# Variants of a minibinder against a PemK/MazF family toxin

The starting design is a helical minibinder of 77 residues that rests mainly by its first and third helices on a PemK/MazF family toxin from a type II toxin-antitoxin system. All structures and shifts in binding described here are computed predictions, not experimental observations.

Target sequence: MKGDIVFVRFPYTDMTNAKPRPALVLHEEKDEVVLAYISSRVPIVPTKTDVLVLRSDSFFEATGLKRDSVIKLSVLATLKKWFIEGLFGEADGTLRHEINTKLALCYRL

Starting design: QPISDAEFERRARAEFDRIVREYNEAYEAEVAELGEENRGAAEAQRFSPEQNEAWMRRNWPTFFRWARRRRAERLAQ

This is the structural model for those sequences.
């Protein structure tokens, strides 16, 4: 589960008719997961907490995403596991390295 | 009360198809909101019918494996 790209219906981001969205699993508890938000709105100037996942990246296919995306490491949610509606792929070793580097930058005290 | 493996697979495929459709619909709504000057770039990022079929073929086994694991966890409760 950690490092998986899952589809989840976020209860916090769109109040009605929310659609399943991709998210990265960062941490797993017994009944809950910590997820990083994944957006298709790729910024022109990414922040230090943005991880780009582009169709041109060698690691893109393993993620199971369909379009250029950004993992927003500054936008986390803790959700019950039953909000997960599917699993499409995972972050491979190259992508995990970049994620871990940026997590250390965001969350090291 | 367990359903047959064949019925489970049919229901899991229906869930997969719904999720993919909703993922595509969210993207299409974004494209429809773009101004004329930006629409060409967004349309260039769309999957062709062939690309969509290939993506579905690659991702279905991953989704189904997860669905089967979740079924097994529920039956063990």
């Amino acid at each position: 589960m950690k490092g998986d790209i899952v589809f989840v219906r976020f209860p916090y981001t769109d109040m009605t008719n929310a659609k399943p969205r991709p998210a990265l699993v960062l941490h797993e508890e017994k009944d809950e997961v910590v997820l990083a938000y994944i957006s298709s709105r790729v910024p022109i100037v990414p922040t230090k907490t943005d991880v780009l996942v582009l169709r041109s990246d060698s690691f893109f296919e393993a993620t199971g995403l369909k379009r250029d995306s950004v993992i927003k490491l500054s936008v986390l949610a803790t959700l019950k596991k039953w909000f997960i509606e599917g699993l499409f792929g995972e972050a491979d070793g190259t992508l995990r390295h970049e994620i871990n580097t940026k997590l250390a930058l965001c969350y090291r005290l | 009360q367990p359903i047959s493996d064949a019925e489970f697979e049919r229901r899991a495929r229906a869930e997969f198809d719904r999720i993919v459709r909703e993922y595509n619909e969210a993207y299409e709504a974004e494209v429809a909101e773009l101004g004329e000057e930006n629409r060409g770039a967004a349309e260039a990022q769309r999957f062709s019918p062939e690309q969509n079929e290939a993506w579905m073929r690659r991702n279905w086994p991953t989704f189904f494996r997860w669905a089967r694991r979740r079924r097994a966890e529920r039956l063990a409760q």

On binder helix 1, Ile19 and Tyr23 cover target Phe7, while Glu22 pairs with target Arg9. On helix 3, Trp55, Thr62, Phe63 and Trp66 lie along target Ile84 to Phe88. Both helices and the binder's loop residue Phe47 converge on target Lys66. Each mutant is compared with its parent, the best design up to that point.

## 1. E15R, F16Y

With E15R and F16Y in helix 1, predicted affinity increases. Arg15 only grazes target Glu85, and Tyr16 loses the contact that phenylalanine made with target Phe88. A positive charge near Glu85 may help, as may a new hydrogen bond from binder Asn59 to the target Gly64 backbone, but neither change is tested alone. This mutant becomes the parent.

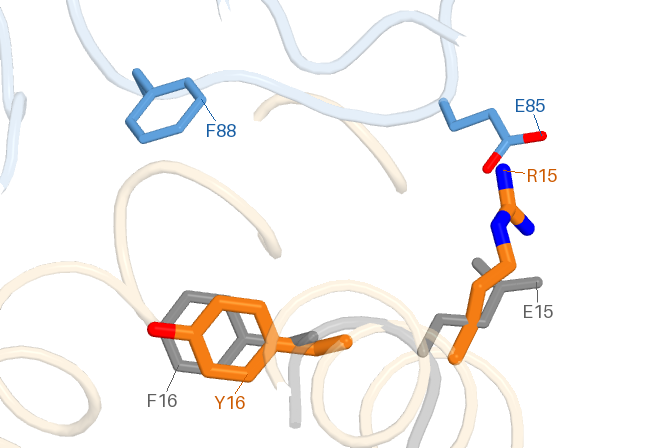
F16Y and E15R near target Glu85 and Phe88, with old side chains gray, new ones orange and target residues blue. Only one of the repeated predictions is pictured each time, with dashes for its possible hydrogen bonds; the text follows the consensus of the predictions, so the two can differ.

## 2. N24F, R69K

The mutant carrying N24F and R69K is expected to be a much weaker binder. In helix 1, Phe24 rests against target Lys66 but cannot keep asparagine's hydrogen bond to it. In helix 3, Lys69 retains the charge of arginine yet loses its salt bridge to target Asp4. Either loss could matter, and the parent stays.

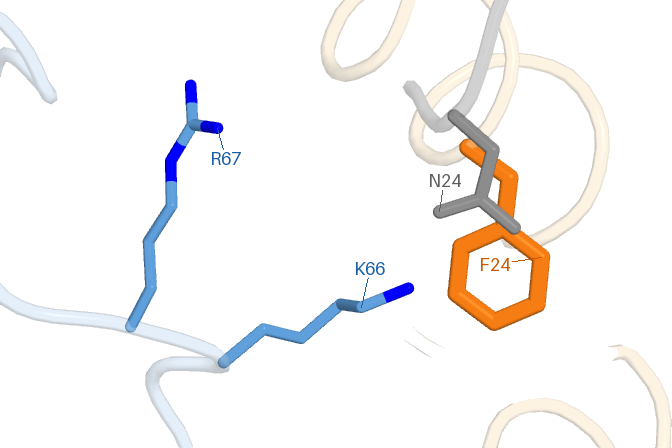
N24F beside target Lys66 and Arg67.

## 3. Q45H, W55L, F63Y, R69E

Combining Q45H, W55L, F63Y and R69E decreases predicted affinity sharply, and the complex cannot be modelled reliably. In the parent, Gln45 of helix 2 hydrogen-bonds to target Arg55 and Asp68, while Trp55, Phe63 and Arg69 meet target Phe88, Gly86 and Asp4, respectively. Glu69 might repel Asp4, but the cause is unresolved. All four changes are dropped.

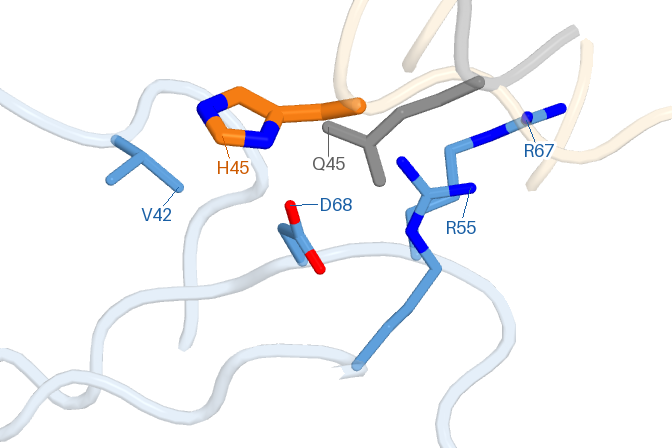
Q45H with target Arg55, Arg67 and Asp68.

## 4. N24Q, A26Q, F47Q, W66K

N24Q, A26Q, F47Q and W66K together give a far weaker predicted binder, whose placement is uncertain. The parent, which is retained, holds target Lys66 with Asn24 and Phe47 and touches target Lys19 with Ala26. Its Trp66 spans target Ile84 to Leu87, a surface that a slender lysine would probably cover poorly.

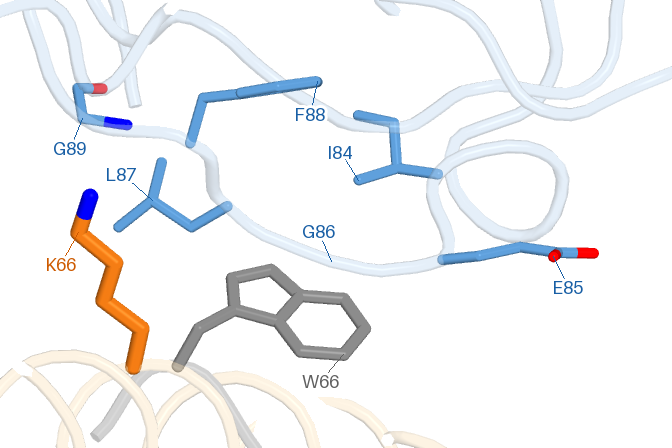
W66K laid onto the parent's pose, along target Ile84 to Gly89.

## 5. Y23R, Q45I

After Y23R and Q45I, predicted affinity decreases greatly, and both are discarded. No dependable binding geometry emerges. The parent's Tyr23 sits among target Phe7, Pro22, Lys66 and Phe88, where arginine would bring a positive charge into a largely nonpolar patch beside a lysine. Isoleucine, for its part, cannot make the side-chain hydrogen bonds of binder Gln45.

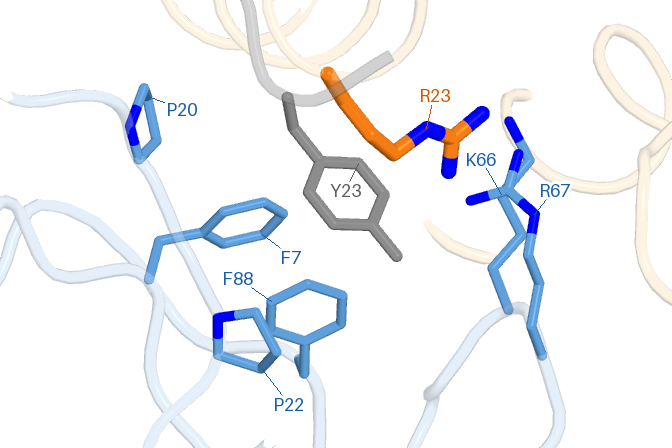
Y23R overlaid on the parent's pose, among target Phe7, Pro22, Lys66 and Phe88.

## 6. I19F, Y23V, F47L, M56K

I19F, Y23V, F47L and M56K leave predicted affinity about the same. Phe19 and Val23 both still touch target Phe7, Leu47 stays against target Lys66, and position 56 remains off the interface. The larger residue at 19 may offset the smaller one at 23, keeping the nonpolar patch covered. The parent is kept.

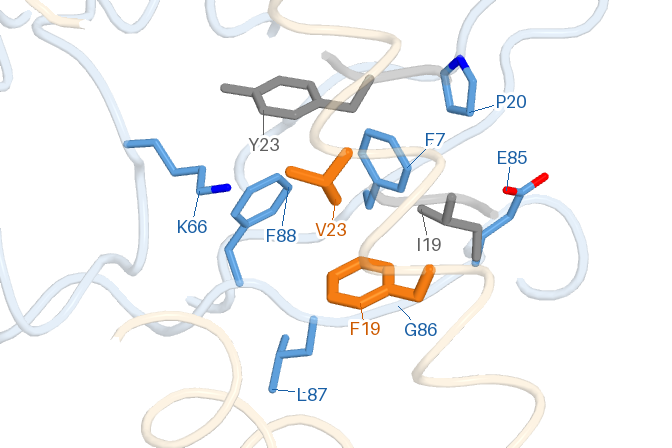
Y23V and I19F around target Phe7, Gly86 and Phe88.

## 7. Y27N, W66V

The pair Y27N and W66V is expected to make a much weaker binder and is not carried forward. Both changes remove broad aromatic surfaces: Tyr27 of helix 1 lies against target Ser40 and Arg67, and Trp66 against target Ile84 to Leu87. Lost packing is a plausible cause, although the mutant has no trustworthy bound structure to confirm it.

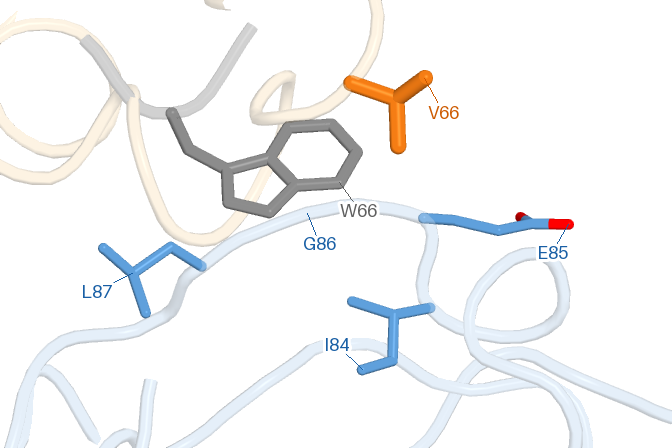
W66V superposed on the parent's pose, beside target Ile84 to Leu87.

## 8. F47W, R69K

With F47W and R69K, predicted affinity decreases steeply, so the parent stands. Trp47 still contacts target Lys66, though its bulk may disturb that crowded site. As in mutant 2, Lys69 gives up the salt bridge to target Asp4, and binder Asn59 releases target Gly64. The repetition casts suspicion on R69K without isolating it.

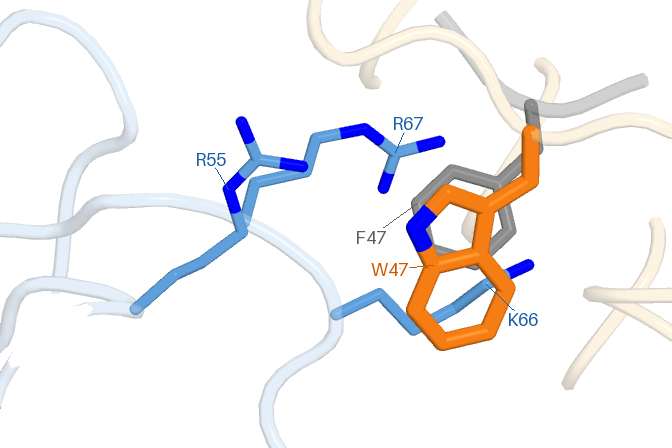
F47W near target Arg55, Lys66 and Arg67.

## 9. N24E, Y27D, F63R, R69K

Introducing N24E, Y27D, F63R and R69K yields a far weaker predicted binder, and none is kept. Acids at binder positions 24 and 27 might seem to suit target Lys66 and Arg67, yet the mutant cannot be placed with confidence. Losing the rings of binder Tyr27 and Phe63, along with Arg69, may outweigh any attraction.

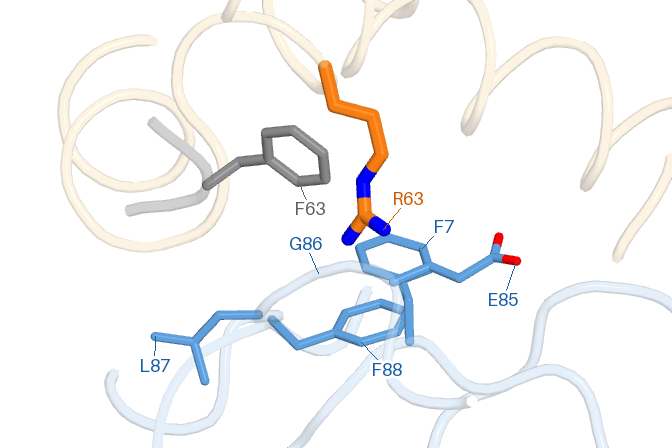
F63R laid onto the parent's pose, near target Phe7, Gly86 and Phe88.

## 10. A44Y, W66R

A44Y and W66R cause a large decrease in predicted affinity and are set aside. The binding mode is unresolved. Ala44 of helix 2 has no persistent target contact in the parent, so suspicion falls on the loss of Trp66 packing, although the added tyrosine could also interfere.

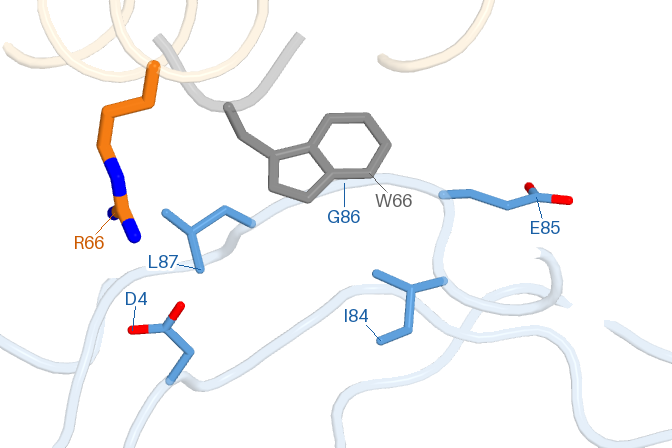
W66R overlaid on the parent's pose, with target Asp4 and Ile84 to Leu87.

## 11. I19G, Q45D

The I19G and Q45D mutant is expected to be a much weaker binder. Gly19 scarcely reaches target Phe7, whereas isoleucine covered Phe7, Pro20 and Glu85. Asp45 gains a salt bridge to target Arg55 but brings its charge close to target Asp68. Lost packing and repulsion may both contribute, and the parent remains.

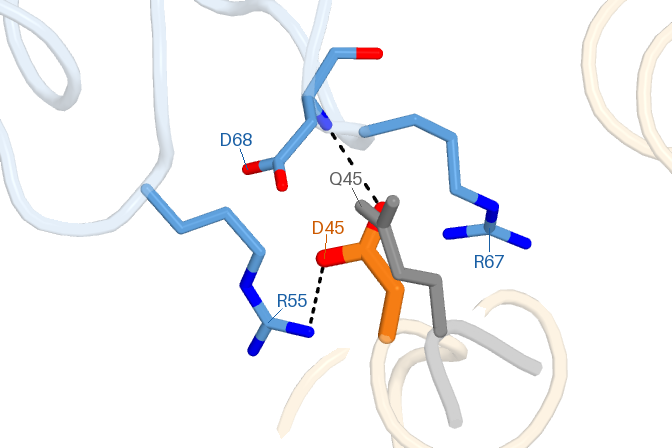
Q45D with target Arg55, Arg67 and Asp68.

## 12. Y16F, A26M, N38E, F47L

With Y16F, A26M, N38E and F47L, the design is expected to be a stronger binder. Met26 in helix 1 reaches target Arg21, where alanine touched Lys19. Glu38 in helix 2 brushes target Ile44, Leu47 keeps the contact with target Lys66, and the restored Phe16 has no lasting partner. Elsewhere, binder Arg18 regains a salt bridge to target Glu85.

Methionine's longer reach may help, but the credit cannot be divided. The bond from binder Asn59 to target Gly64 disappears here too, so it seems dispensable. This mutant becomes the parent.

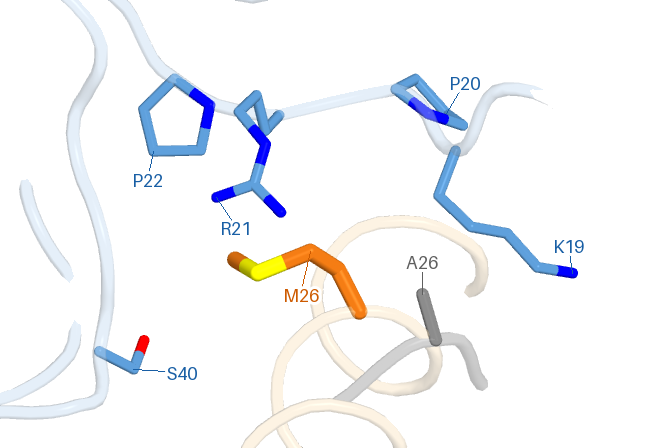
A26M beside target Lys19, Arg21 and Pro22.

## 13. E30D, E33Y, Q45Y, W55L

E30D, E33Y, Q45Y and W55L decrease predicted affinity markedly and are dropped. Near the end of helix 1, Asp30 keeps the salt bridge to target Arg21 and adds one to Arg41, but loses the hydrogen bond to Ser39. Tyr33 trades a salt bridge with target Arg41 for packing. Tyr45 loses the hydrogen bonds to target Asp68, and Leu55 no longer reaches target Gly64, Leu65 or Phe88. The cost may be spread across these sites.

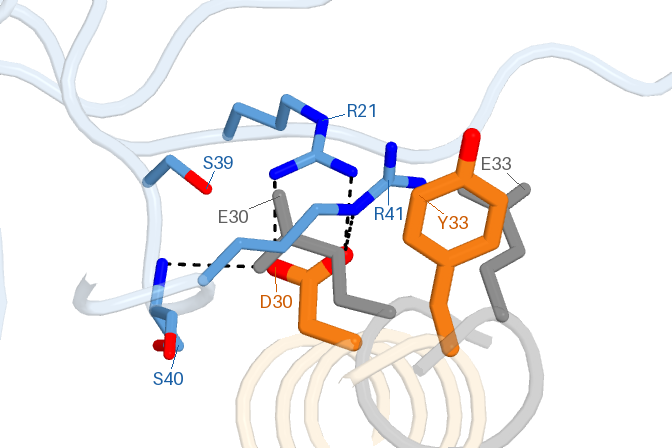
E30D and E33Y facing target Arg21, Ser39, Ser40 and Arg41.

## 14. I19T, R58E

With I19T and R58E, predicted affinity decreases, and the parent is retained. Thr19 still touches target Phe7 and Phe88 but loses Glu85, and its hydroxyl probably suits this aromatic patch less well. In helix 3, Glu58 gives up arginine's marginal contact with target Glu61, whose charge it now shares.

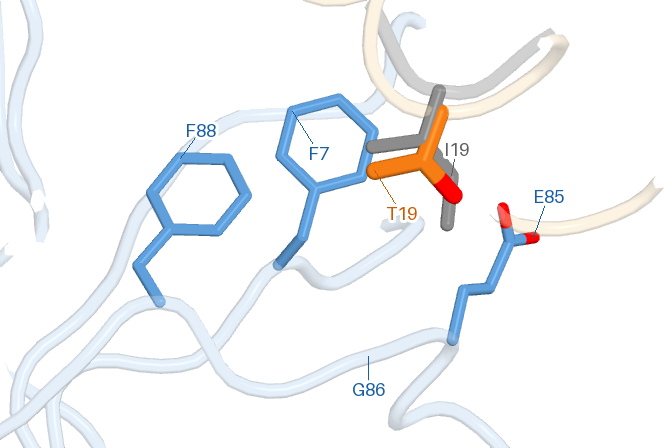
I19T near target Phe7, Glu85 and Phe88.

## 15. V20D, E33S

V20D and E33S, both in helix 1, increase predicted affinity. Where valine hardly met target Lys66, Asp20 forms a salt bridge. Ser33 replaces a salt bridge to target Arg41 with a hydrogen bond. The new charge pair is the likelier source of the gain, though it is not tested separately. Both changes are carried forward.

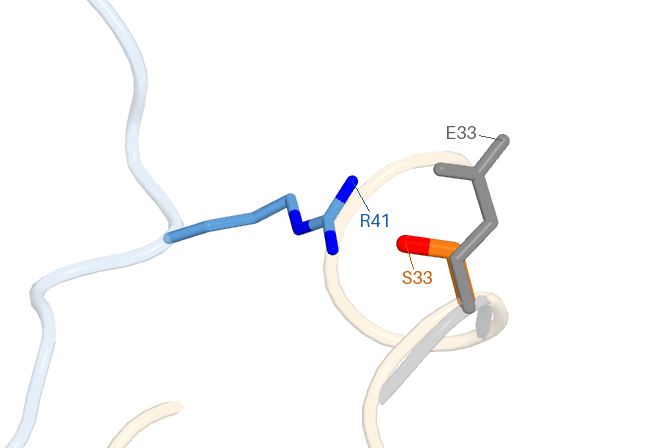
E33S beside target Arg41.

## 16. N24Q, E30Y

N24Q with E30Y is expected to give a far weaker binder, with no well-defined position on the target. In the parent, Asn24 hydrogen-bonds to target Lys66 and Arg67, and Glu30 engages target Arg21, Ser39 and the Ser40 backbone. Glutamine may be too long for the first site, and tyrosine lacks the charge for the second. Neither is kept.

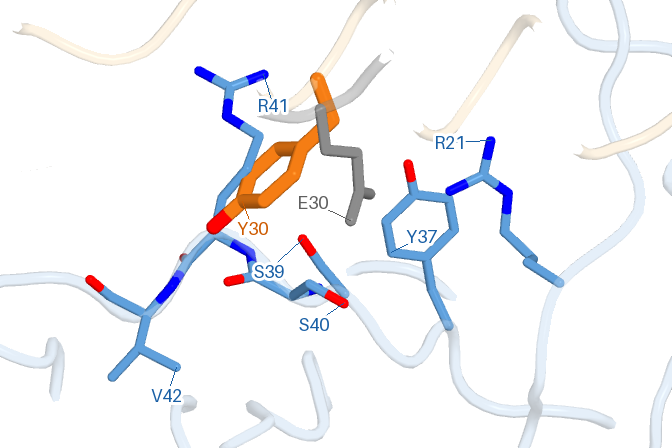
E30Y superposed on the parent's pose, near target Arg21, Ser39 and Ser40.

## What this target wants from a binder

The best design is mutant 15, which is expected to be a much stronger binder than the start. It carries E15R, V20D, A26M, E33S, N38E and F47L.

Final design: QPISDAEFERRARARFDRIDREYNEMYEAEVASLGEEERGAAEAQRLSPEQNEAWMRRNWPTFFRWARRRRAERLAQ

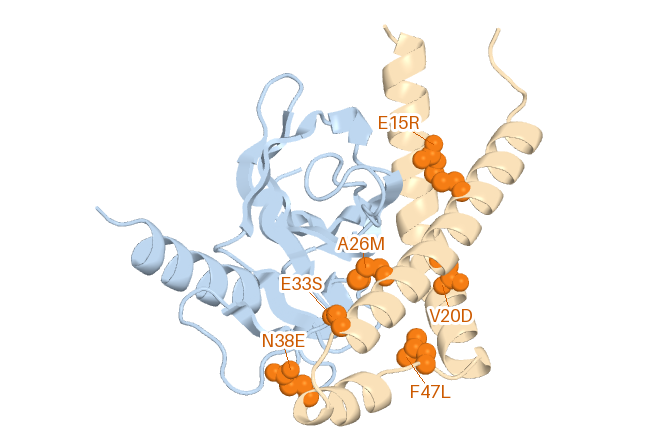
The final complex, with the target pale blue, the binder pale orange and side chains that differ from the start as orange spheres.

The predictions favor nonpolar cover for target Phe7 and Phe88 from binder positions 19 and 23, with some freedom in shape, supported by the aromatic Trp55, Phe63 and Trp66. Around target Lys66 to Asp68, they favor an acid at binder position 20, the amides Asn24 and Gln45, the ring of Tyr27, and leucine or phenylalanine at 47. Near target Arg21 and Arg41, the preferred binder residues are Met26, Glu30 and a polar residue at 33.

The predictions disfavor small or polar residues at 19, charges in place of the interface aromatics, and replacement of binder Asn24, Glu30, Gln45, Trp55, Trp66 or Arg69, sometimes even by a close chemical relative. Because every mutant combines changes, these preferences for single positions remain inferences.